# Sequential Substitutions in a Nanobody against a Gas Vesicle Protein

The target is a gas vesicle protein from Eubacteriales, and the binder is a nanobody; residues are numbered sequentially along each chain.

Target sequence: MGVVDVVRATEDFFRVVLNKDTSVIAVVPTEDGWNVRAEVIEDIEYLRERAKDDVVALYEVRLDRLLNILGFDRIDMRERDDFGSKG

Starting nanobody: QVQLQESGGGLVQAGGSLRLSCTYSGQIFGNSAFGWFRQAPGKERETVATIYVGPGFTQYADAVKGRFTISRDNAKDTVYLEMNSLKPEDTAVYYCASTLLVSSGGEFDNWGQGTQVTVSS

Folding the sequences together gives this model.
């Protein structure tokens, strides 16, 4: 099972089970499977006003060697610097 | 390959409870998911609840949060939807569906035939 399958398992899990679109930004092999970092654009009141910078949540997702999702945690939230373009 | 059969639908008074069952046969993997969906006359089919087979992570539509519970009994090869505090707007045909993540492209592609739930006022 290769990196493409790990990415797909993670993206499918977020979309199908959690109803969130995500972007995988890192895949790291571990002794027992894989750690994956994924970003989600958070739908919060601040973003809905569109007057401030977007917020991106960073998740760490753990998978076993069979690509089962074992757990996930939100490990950071950061401001995305899109505001400079007036976009 | 996975076959799904719903049961437990029927007529119930508003405020009442029902438990739907979805019995499955065929091979289920840890990266499989099940979902309950519903379709009322004249409306598009909508997601009600999902469950991931591995650790059992769940998600619910806003309209049913706190009233419905999805669960899976591995010993009986069955996924349940416990429906409490039922409302007339819950009236619909309820479908069980499954998917194998990765293989299906993130969409439910295996569907049961549906069971009618009717909630009277």
């Amino acid at each position: 099972m290769g990196v493409v399958d790990v990415v797909r398992a993670t993206e499918d899990f977020f979309r199908v089970v959690l109803n969130k679109d995500t972007s995988v930004i890192a895949v790291v092999p571990t002794e027992d499977g894989w750690n994956v970092r994924a970003e989600v654009i958070e739908d919060i009141e601040y973003l809905r006003e569109r007057a401030k910078d977007d917020v991106v949540a960073l998740y760490e997702v753990r998978l076993d060697r069979l690509l089962n999702i074992l757990g996930f945690d939100r490990i950071d939230m950061r401001e995305r610097d899109d505001f400079g373009s007036k976009g | 390959q996975v076959q799904l059969q719903e049961s437990g639908g029927g007529l119930v008074q508003a405020g009442g409870s029902l438990r739907l069952s979805c019995t499955y046969s065929g091979q289920i993997f840890g990266n499989s998911a099940f979902g309950w969906f519903r379709q009322a006359p004249g409306k598009e089919r909508e997601t009600v609840a999902t469950i991931y087979v591995g650790p059992g992570f769940t998600q619910y539509a806003d309209a049913v949060k706190g009233r419905f519970t999805i669960s899976r009994d591995n010993a009986k090869d069955t996924v349940y939807l416990e429906m409490n505090s039922l409302k007339p707007e819950d009236t619909a045909v309820y479908y069980c569906a499954s998917t194998l993540l990765v293989s299906s492209g993130g969409e439910f592609d295996n569907w049961g035939q549906g069971t009618q739930v009717t909630v009277s006022s």

Every structure and every binding outcome described here was computed, and none was measured.

## 1. P55D/V102S

The first trial joined P55D in CDR2 to V102S in CDR3. The double variant was expected to be a much weaker binder than the starting design, which remained the best design so far. P55 had made only slight contact with the target's I69 and L70, while V102 lay against R8 and A9 and its backbone hydrogen-bonded to D12. The model could not place D55 or S102 reliably. An acidic side chain beside nonpolar I69 and L70 is a plausible cost, but the two substitutions were not separated.

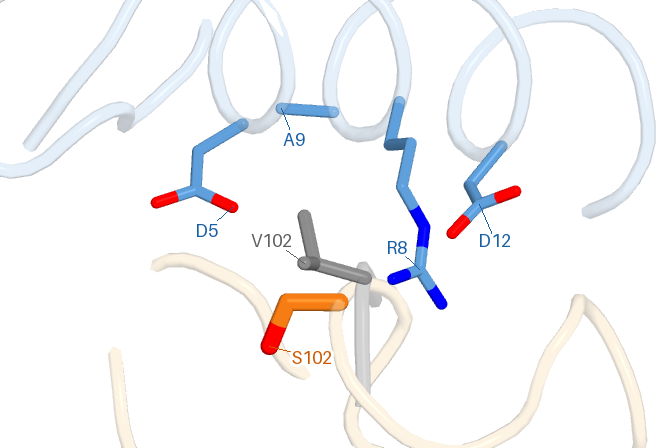
Close-up of V102S laid onto the earlier design's pose, with the old side chain in gray, the new one in orange and target residues D5, R8, A9 and D12 in blue. Dashes in these pictures mark polar contacts in a single prediction; the text follows the consensus of the predictions, so the two can differ.

## 2. A33E

A33E, a single substitution in CDR1, was expected to give a weaker binder, and A33 was kept. This small alanine sat lightly against the target's V16 and V17. No trustworthy position emerged for E33. Glutamate is larger and negatively charged, which probably suits two valines poorly.

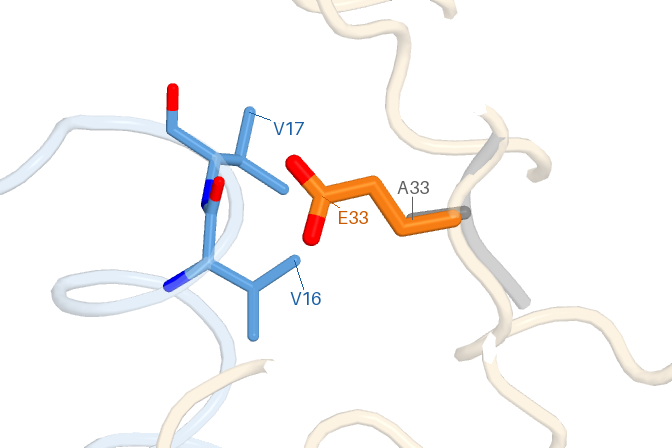
Close-up of A33E laid onto the earlier design's pose, near target residues V16 and V17.

## 3. G30R/Y52H/F57Y/G105R

Four substitutions, G30R in CDR1, Y52H and F57Y in CDR2 and G105R in CDR3, were expected to make a much weaker binder together. None was carried forward. Y52 had rested on the target's F13, V17 and I69, with its side chain hydrogen-bonded to the backbone of I69; F57 covered F13 and F72. G30 only grazed N68, and the backbone of G105 hydrogen-bonded to R15. All four new residues lacked a dependable modelled position. Bringing a positive charge towards R15 through G105R may have hurt, though the trial cannot single it out.

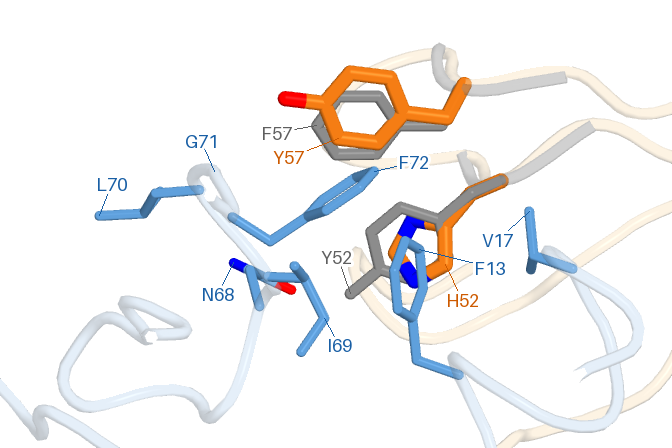
Close-up of F57Y and Y52H laid onto the earlier design's pose, with target residues F13, V17, N68, I69, L70, G71 and F72.

## 4. N31F/G106S

N31F in CDR1 was paired with G106S in CDR3, and the pair was expected to be a much weaker binder. The starting design still stood. N31 had touched the target's L67 and N68 lightly, and G106 had done the same with D12, R15 and V16. Neither new residue could be placed with confidence. Both are bulkier than those they replaced, so lack of room is a possible reason, but such slight contacts do not explain the size of the drop.

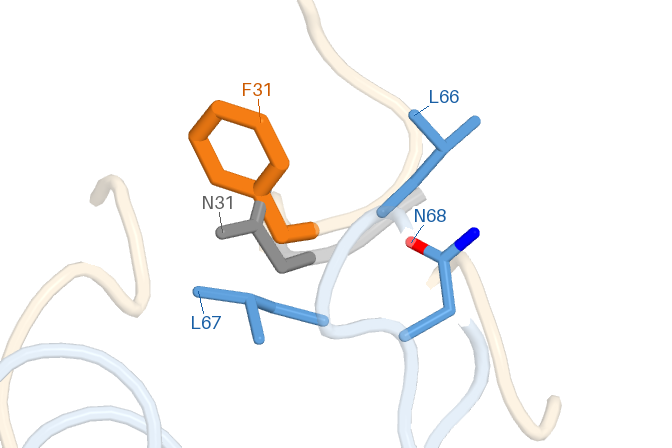
Close-up of N31F laid onto the earlier design's pose, near target residues L66, L67 and N68.

## 5. P55I

P55I, made alone in CDR2, was expected to give a much stronger binder, and it was carried forward. Where P55 had merely brushed I69 and L70, I55 settled against the target's L70. Elsewhere, F57 gained contact with V17 and L18, and the backbone of G106 formed a hydrogen bond to D12. Isoleucine's larger nonpolar side chain probably suits leucine better than proline does.

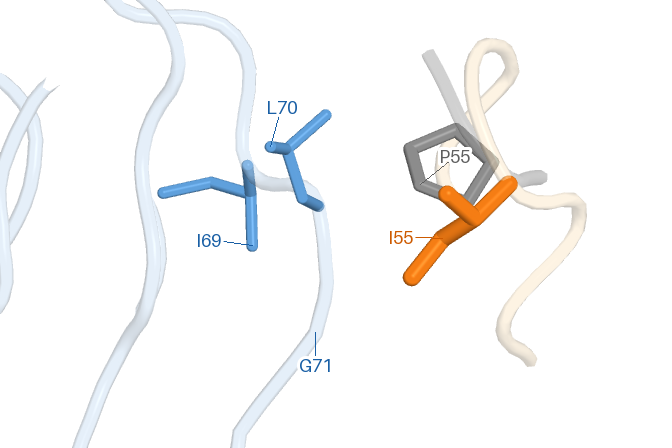
Close-up of P55I with target residues I69, L70 and G71.

## 6. T50I/Y52V/F57I/E107F

This trial combined T50I, Y52V and F57I in CDR2 with E107F in CDR3, and was expected to produce a much weaker binder. The best design so far, carrying I55, was retained. In it, the side chains of T50 and Y52 hydrogen-bonded to the backbones of the target's V17 and I69, F57 covered V17, L18 and F72, and E107 lightly met V16. The replacements had no reliable placement. Isoleucine and valine cannot make side-chain hydrogen bonds, a likely handicap at positions 50 and 52, although all four substitutions came together.

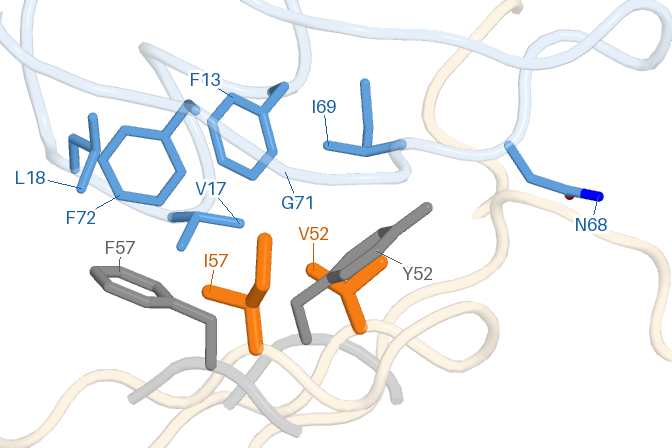
Close-up of F57I and Y52V with target residues F13, V17, L18, N68, I69, G71 and F72.

## 7. I55L/Q59E

Two CDR2 substitutions, I55L and Q59E, were together expected to yield a much weaker binder, so I55 and Q59 stayed. L55 still lay against the target's L70, as I55 had. Q59, however, had rested on L18, whereas E59 made only faint contact with V17. The negative charge of glutamate may be unwelcome beside these nonpolar residues, but the effect of I55L was not isolated.

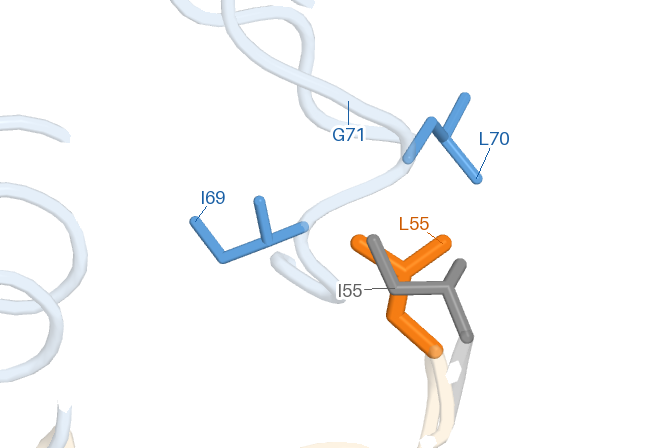
Close-up of I55L with target residues I69, L70 and G71.

## 8. G30R/Y52L/F57Y/S103I

G30R in CDR1, Y52L and F57Y in CDR2 and S103I in CDR3 formed the next set. It was expected to be a much weaker binder and was discarded. Before the change, Y52 covered the target's F13, V17 and I69 and hydrogen-bonded to the I69 backbone, F57 sat on V17, L18 and F72, G30 skimmed N68, and S103 had no lasting contact. None of the new side chains was placed securely. Leucine cannot replace tyrosine's hydrogen bond, which may account for part of the loss.

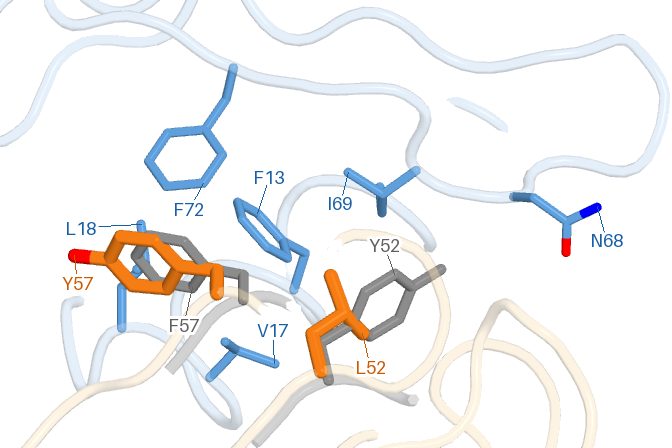
Close-up of Y52L and F57Y with target residues F13, V17, L18, N68, I69 and F72.

## 9. N31T

N31T, a lone CDR1 substitution, was expected to give a much weaker binder, and N31 was kept. N31 had lain lightly along the target's L67, N68 and I69, and T31 could not be positioned with confidence. Threonine is also polar, so loss of polarity is not the explanation, and the modest contacts do not account for so large a drop.

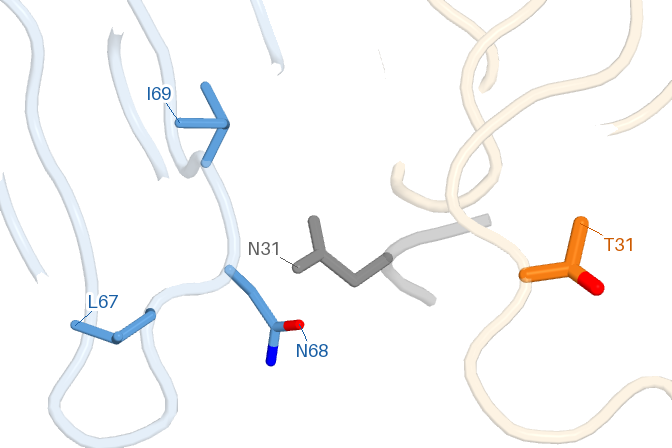
Close-up of N31T laid onto the earlier design's pose, near target residues L67, N68 and I69.

## 10. G30S/F57Y

G30S in CDR1 and F57Y in CDR2 were expected to make a stronger binder together, and both were carried forward. S30 touched the target's N68 as lightly as G30 had, and Y57 kept the contacts of F57 with V17, L18 and F72. Tyrosine preserves the aromatic ring, which probably explains why those contacts survived. The contacts do not show where the gain came from.

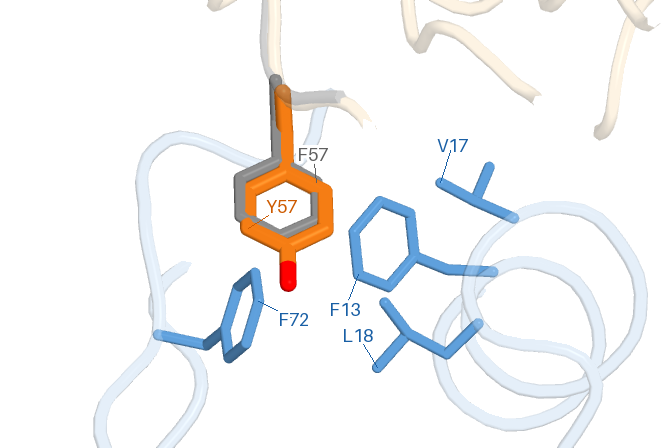
Close-up of F57Y with target residues F13, V17, L18 and F72.

## 11. N31R/T50N/E107Q/F108L

N31R in CDR1, T50N in CDR2, and E107Q and F108L in CDR3 were expected to give a much weaker binder in combination. The best design so far was unchanged. R31 kept N31's contact with the target's N68 and added a side-chain hydrogen bond to the L66 backbone. The bond from position 50 moved from the backbone of V17 to that of V16. Q107 still grazed V16, and L108 still rested on it. L101 gained contact with D12, V102 with L67, and S104 a hydrogen bond to D12, while Q59 lost L18. With more gained than lost, the contacts do not explain the outcome.

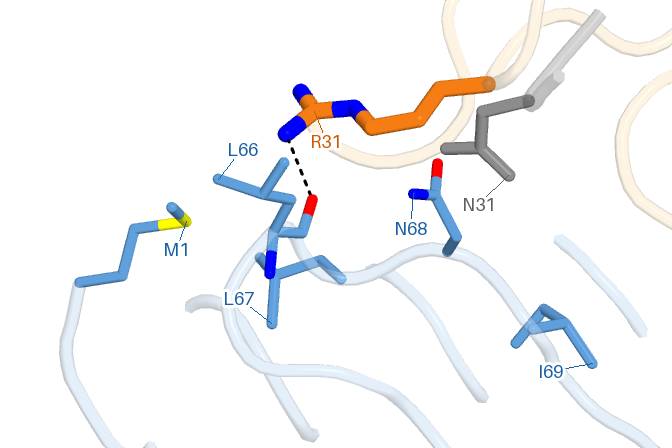
Close-up of N31R with target residues M1, L66, L67, N68 and I69.

## 12. Y52R/Y57E/L101W/F108I

Y52R and Y57E in CDR2 were joined by L101W and F108I in CDR3, a set expected to be a much weaker binder. It was not carried forward. Y52 and Y57 had covered a nonpolar stretch of the target, from F13 and V17 to L18, I69 and F72, while L101 lay on F13 and V16, and F108 on V16. The model placed none of the replacements reliably. Putting charges at 52 and 57 against that stretch is a likely problem, though the CDR3 changes may share the blame.

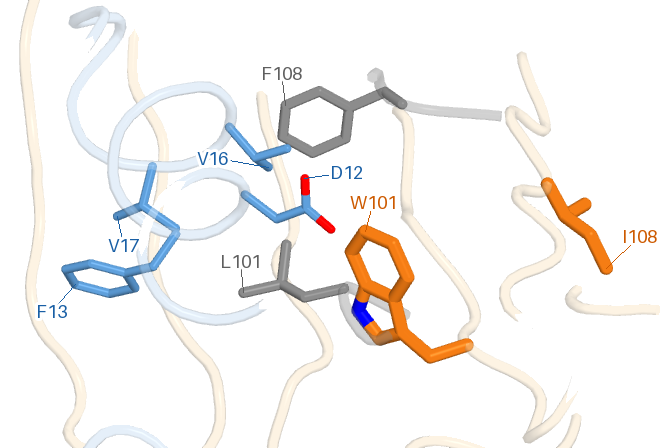
Close-up of L101W and F108I laid onto the earlier design's pose, with target residues D12, F13, V16 and V17.

## 13. Y52L/F108H

Y52L in CDR2 with F108H in CDR3 was expected to be a much weaker binder, leaving the best design so far in place. L52 still covered the target's F13, V17 and I69 but lost the hydrogen bond to the I69 backbone, as leucine has no hydroxyl group. H108 kept only slight contact with V16, and the whole pose shifted. The missing hydrogen bond may have contributed, but F108H is not excluded.

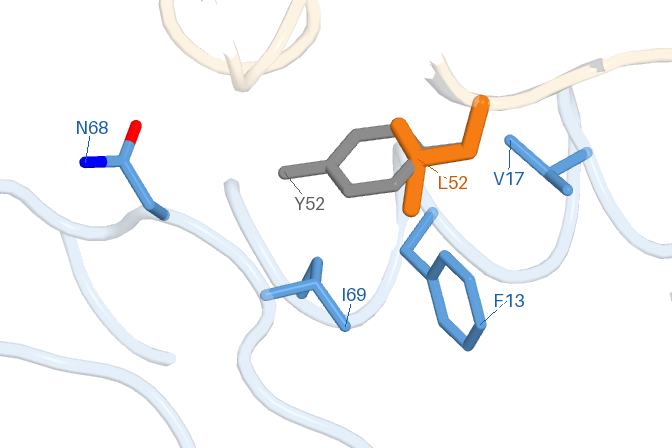
Close-up of Y52L with target residues F13, V17, N68 and I69.

## 14. Y52L/I55P/Y57F/S103R

Y52L, I55P and Y57F in CDR2 and S103R in CDR3 were together expected to make a much weaker binder, and all four were dropped. Y52 and Y57 had held their usual places on the target, I55 lay on L70, and S103 had no stable contact. No replacement received a dependable position. I55P reversed the substitution that had helped alone in trial 5, so it probably cost something here.

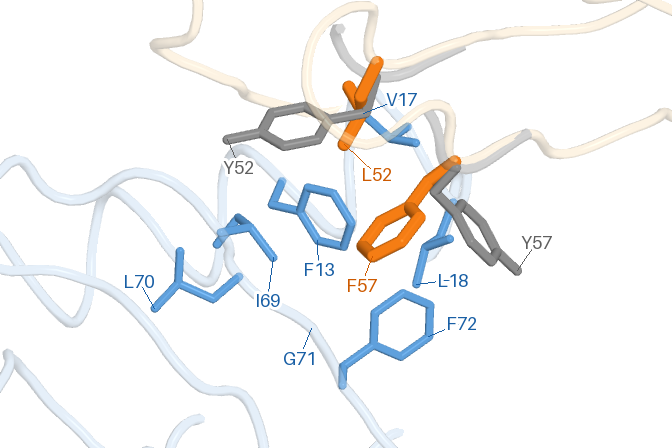
Close-up of Y52L and Y57F laid onto the earlier design's pose, with target residues F13, V17, L18, I69, L70, G71 and F72.

## 15. F29Y/Y57H/S103I/E107R

F29Y in CDR1, Y57H in CDR2, and S103I and E107R in CDR3 were expected to give a stronger binder as a set, and all were carried forward. H57 kept contact with the target's F72 but gave up V17 and L18. Positions 29 and 103 had no steady contact before or after, and R107 grazed V16 as E107 had. Meanwhile, the side chain of N31 hydrogen-bonded to the L67 backbone, L101 reached D12, and V102 reached A9. These new contacts may have helped, but no single substitution can be credited.

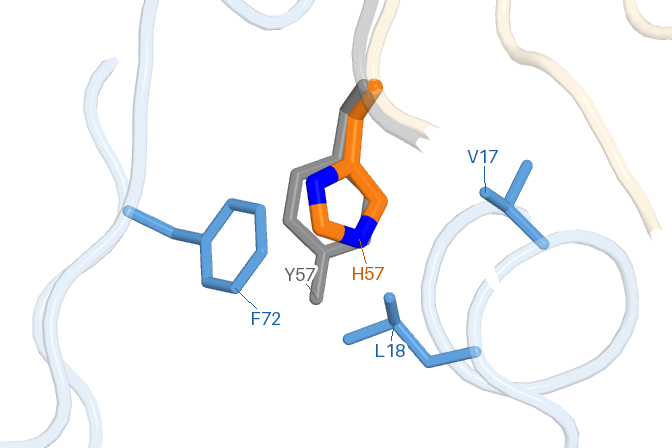
Close-up of Y57H with target residues V17, L18 and F72.

## 16. H57S

H57S, a single CDR2 substitution, was expected to give a weaker binder, so H57 remained. S57 made only slight contact with the target's F13, V17 and F72. S30 gained N68, I55 gained F72, and the Q59 side chain hydrogen-bonded to the L18 backbone, but T99 lost V16. Serine is small and has no aromatic ring, which probably makes it a poor partner for F72.

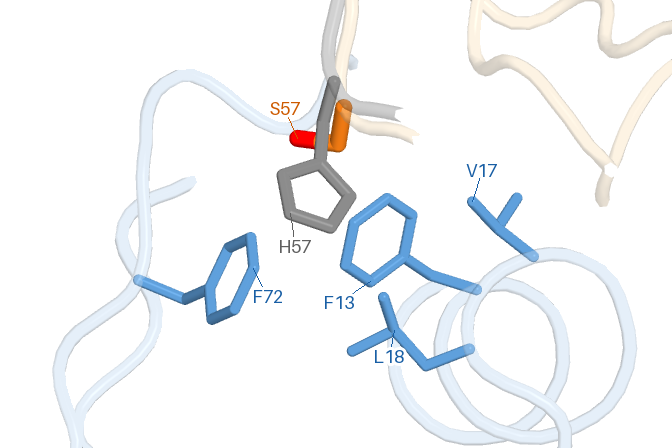
Close-up of H57S with target residues F13, V17, L18 and F72.

## 17. Y52F/H57Y/V102G/G105R

Y52F and H57Y in CDR2 were combined with V102G and G105R in CDR3, and the result was expected to be a weaker binder. The best design so far was kept. F52 held the target's F13, V17 and I69 but lost the hydrogen bond to I69. Y57 regained V17 and L18, and G102 kept its backbone bond to D12 but not the contact with A9. N31 and G106 gained contacts, while T50 no longer rested on V17. R105 came close to the target's R8, and repulsion between like charges may have added to the loss.

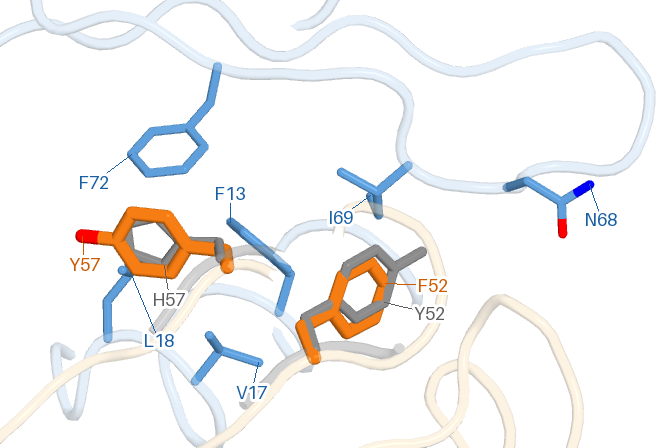
Close-up of Y52F and H57Y with target residues F13, V17, L18, N68, I69 and F72.

## 18. V102P

V102P, made alone in CDR3, was expected to give a weaker binder, and V102 was retained. V102 had lain on the target's A9 with its backbone hydrogen-bonded to D12; P102 rested on D12 without that bond. I55 gained I69 and H57 gained L18, but N31 lost its hydrogen bond to L67, T99 lost V16, and L101 lost D12. Proline's rigid ring restricts the backbone, which may explain the missing bond at 102.

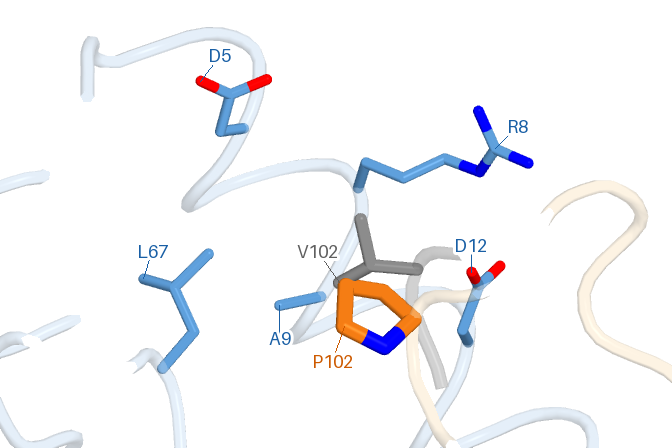
Close-up of V102P with target residues D5, R8, A9, D12 and L67.

## The best design and what this target wants

The best design overall was the one from trial 15. It differs from the start by F29Y, G30S, P55I, F57H, S103I and E107R, and was expected to be a much stronger binder than the starting nanobody.

Final sequence: QVQLQESGGGLVQAGGSLRLSCTYSGQIYSNSAFGWFRQAPGKERETVATIYVGIGHTQYADAVKGRFTISRDNAKDTVYLEMNSLKPEDTAVYYCASTLLVISGGRFDNWGQGTQVTVSS

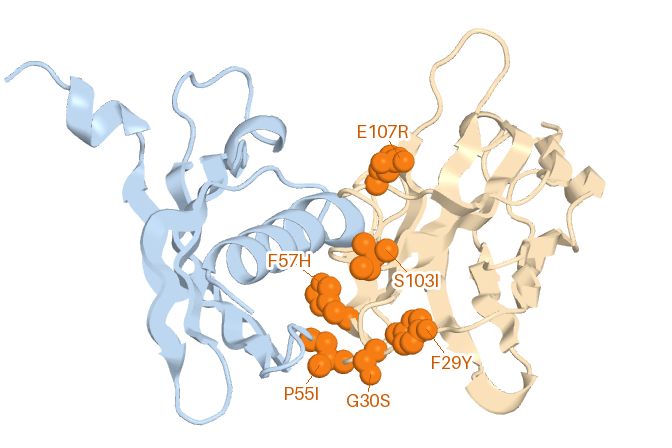
The whole final complex, with the target in pale blue, the binder in pale orange and the side chains that differ from the start as orange spheres.

The predictions favor a binder that covers the target's nonpolar patch around F13, V16, V17, L18, I69, L70 and F72 while hydrogen-bonding at its edges. In CDR2, position 55 favors isoleucine over proline, the clearest single gain. Position 57 favors an aromatic side chain: phenylalanine, tyrosine and histidine all appeared in successive best designs, and serine alone was worse. Tyrosine at 52 offers both a ring and a hydrogen bond; every set that replaced it was predicted to be weaker, but it was never tested alone. T50 and Q59 are also best kept, with the same doubt.

In CDR1, N31 should stay, since even threonine was predicted to be much weaker, and A33 should not become glutamate. In CDR3, valine at 102 is preferred to proline, while L101 and F108 were replaced only within losing sets. Acidic side chains facing the nonpolar patch, and arginine at 105 near the target's R8 and R15, are best avoided, although only A33E tested such a charge alone.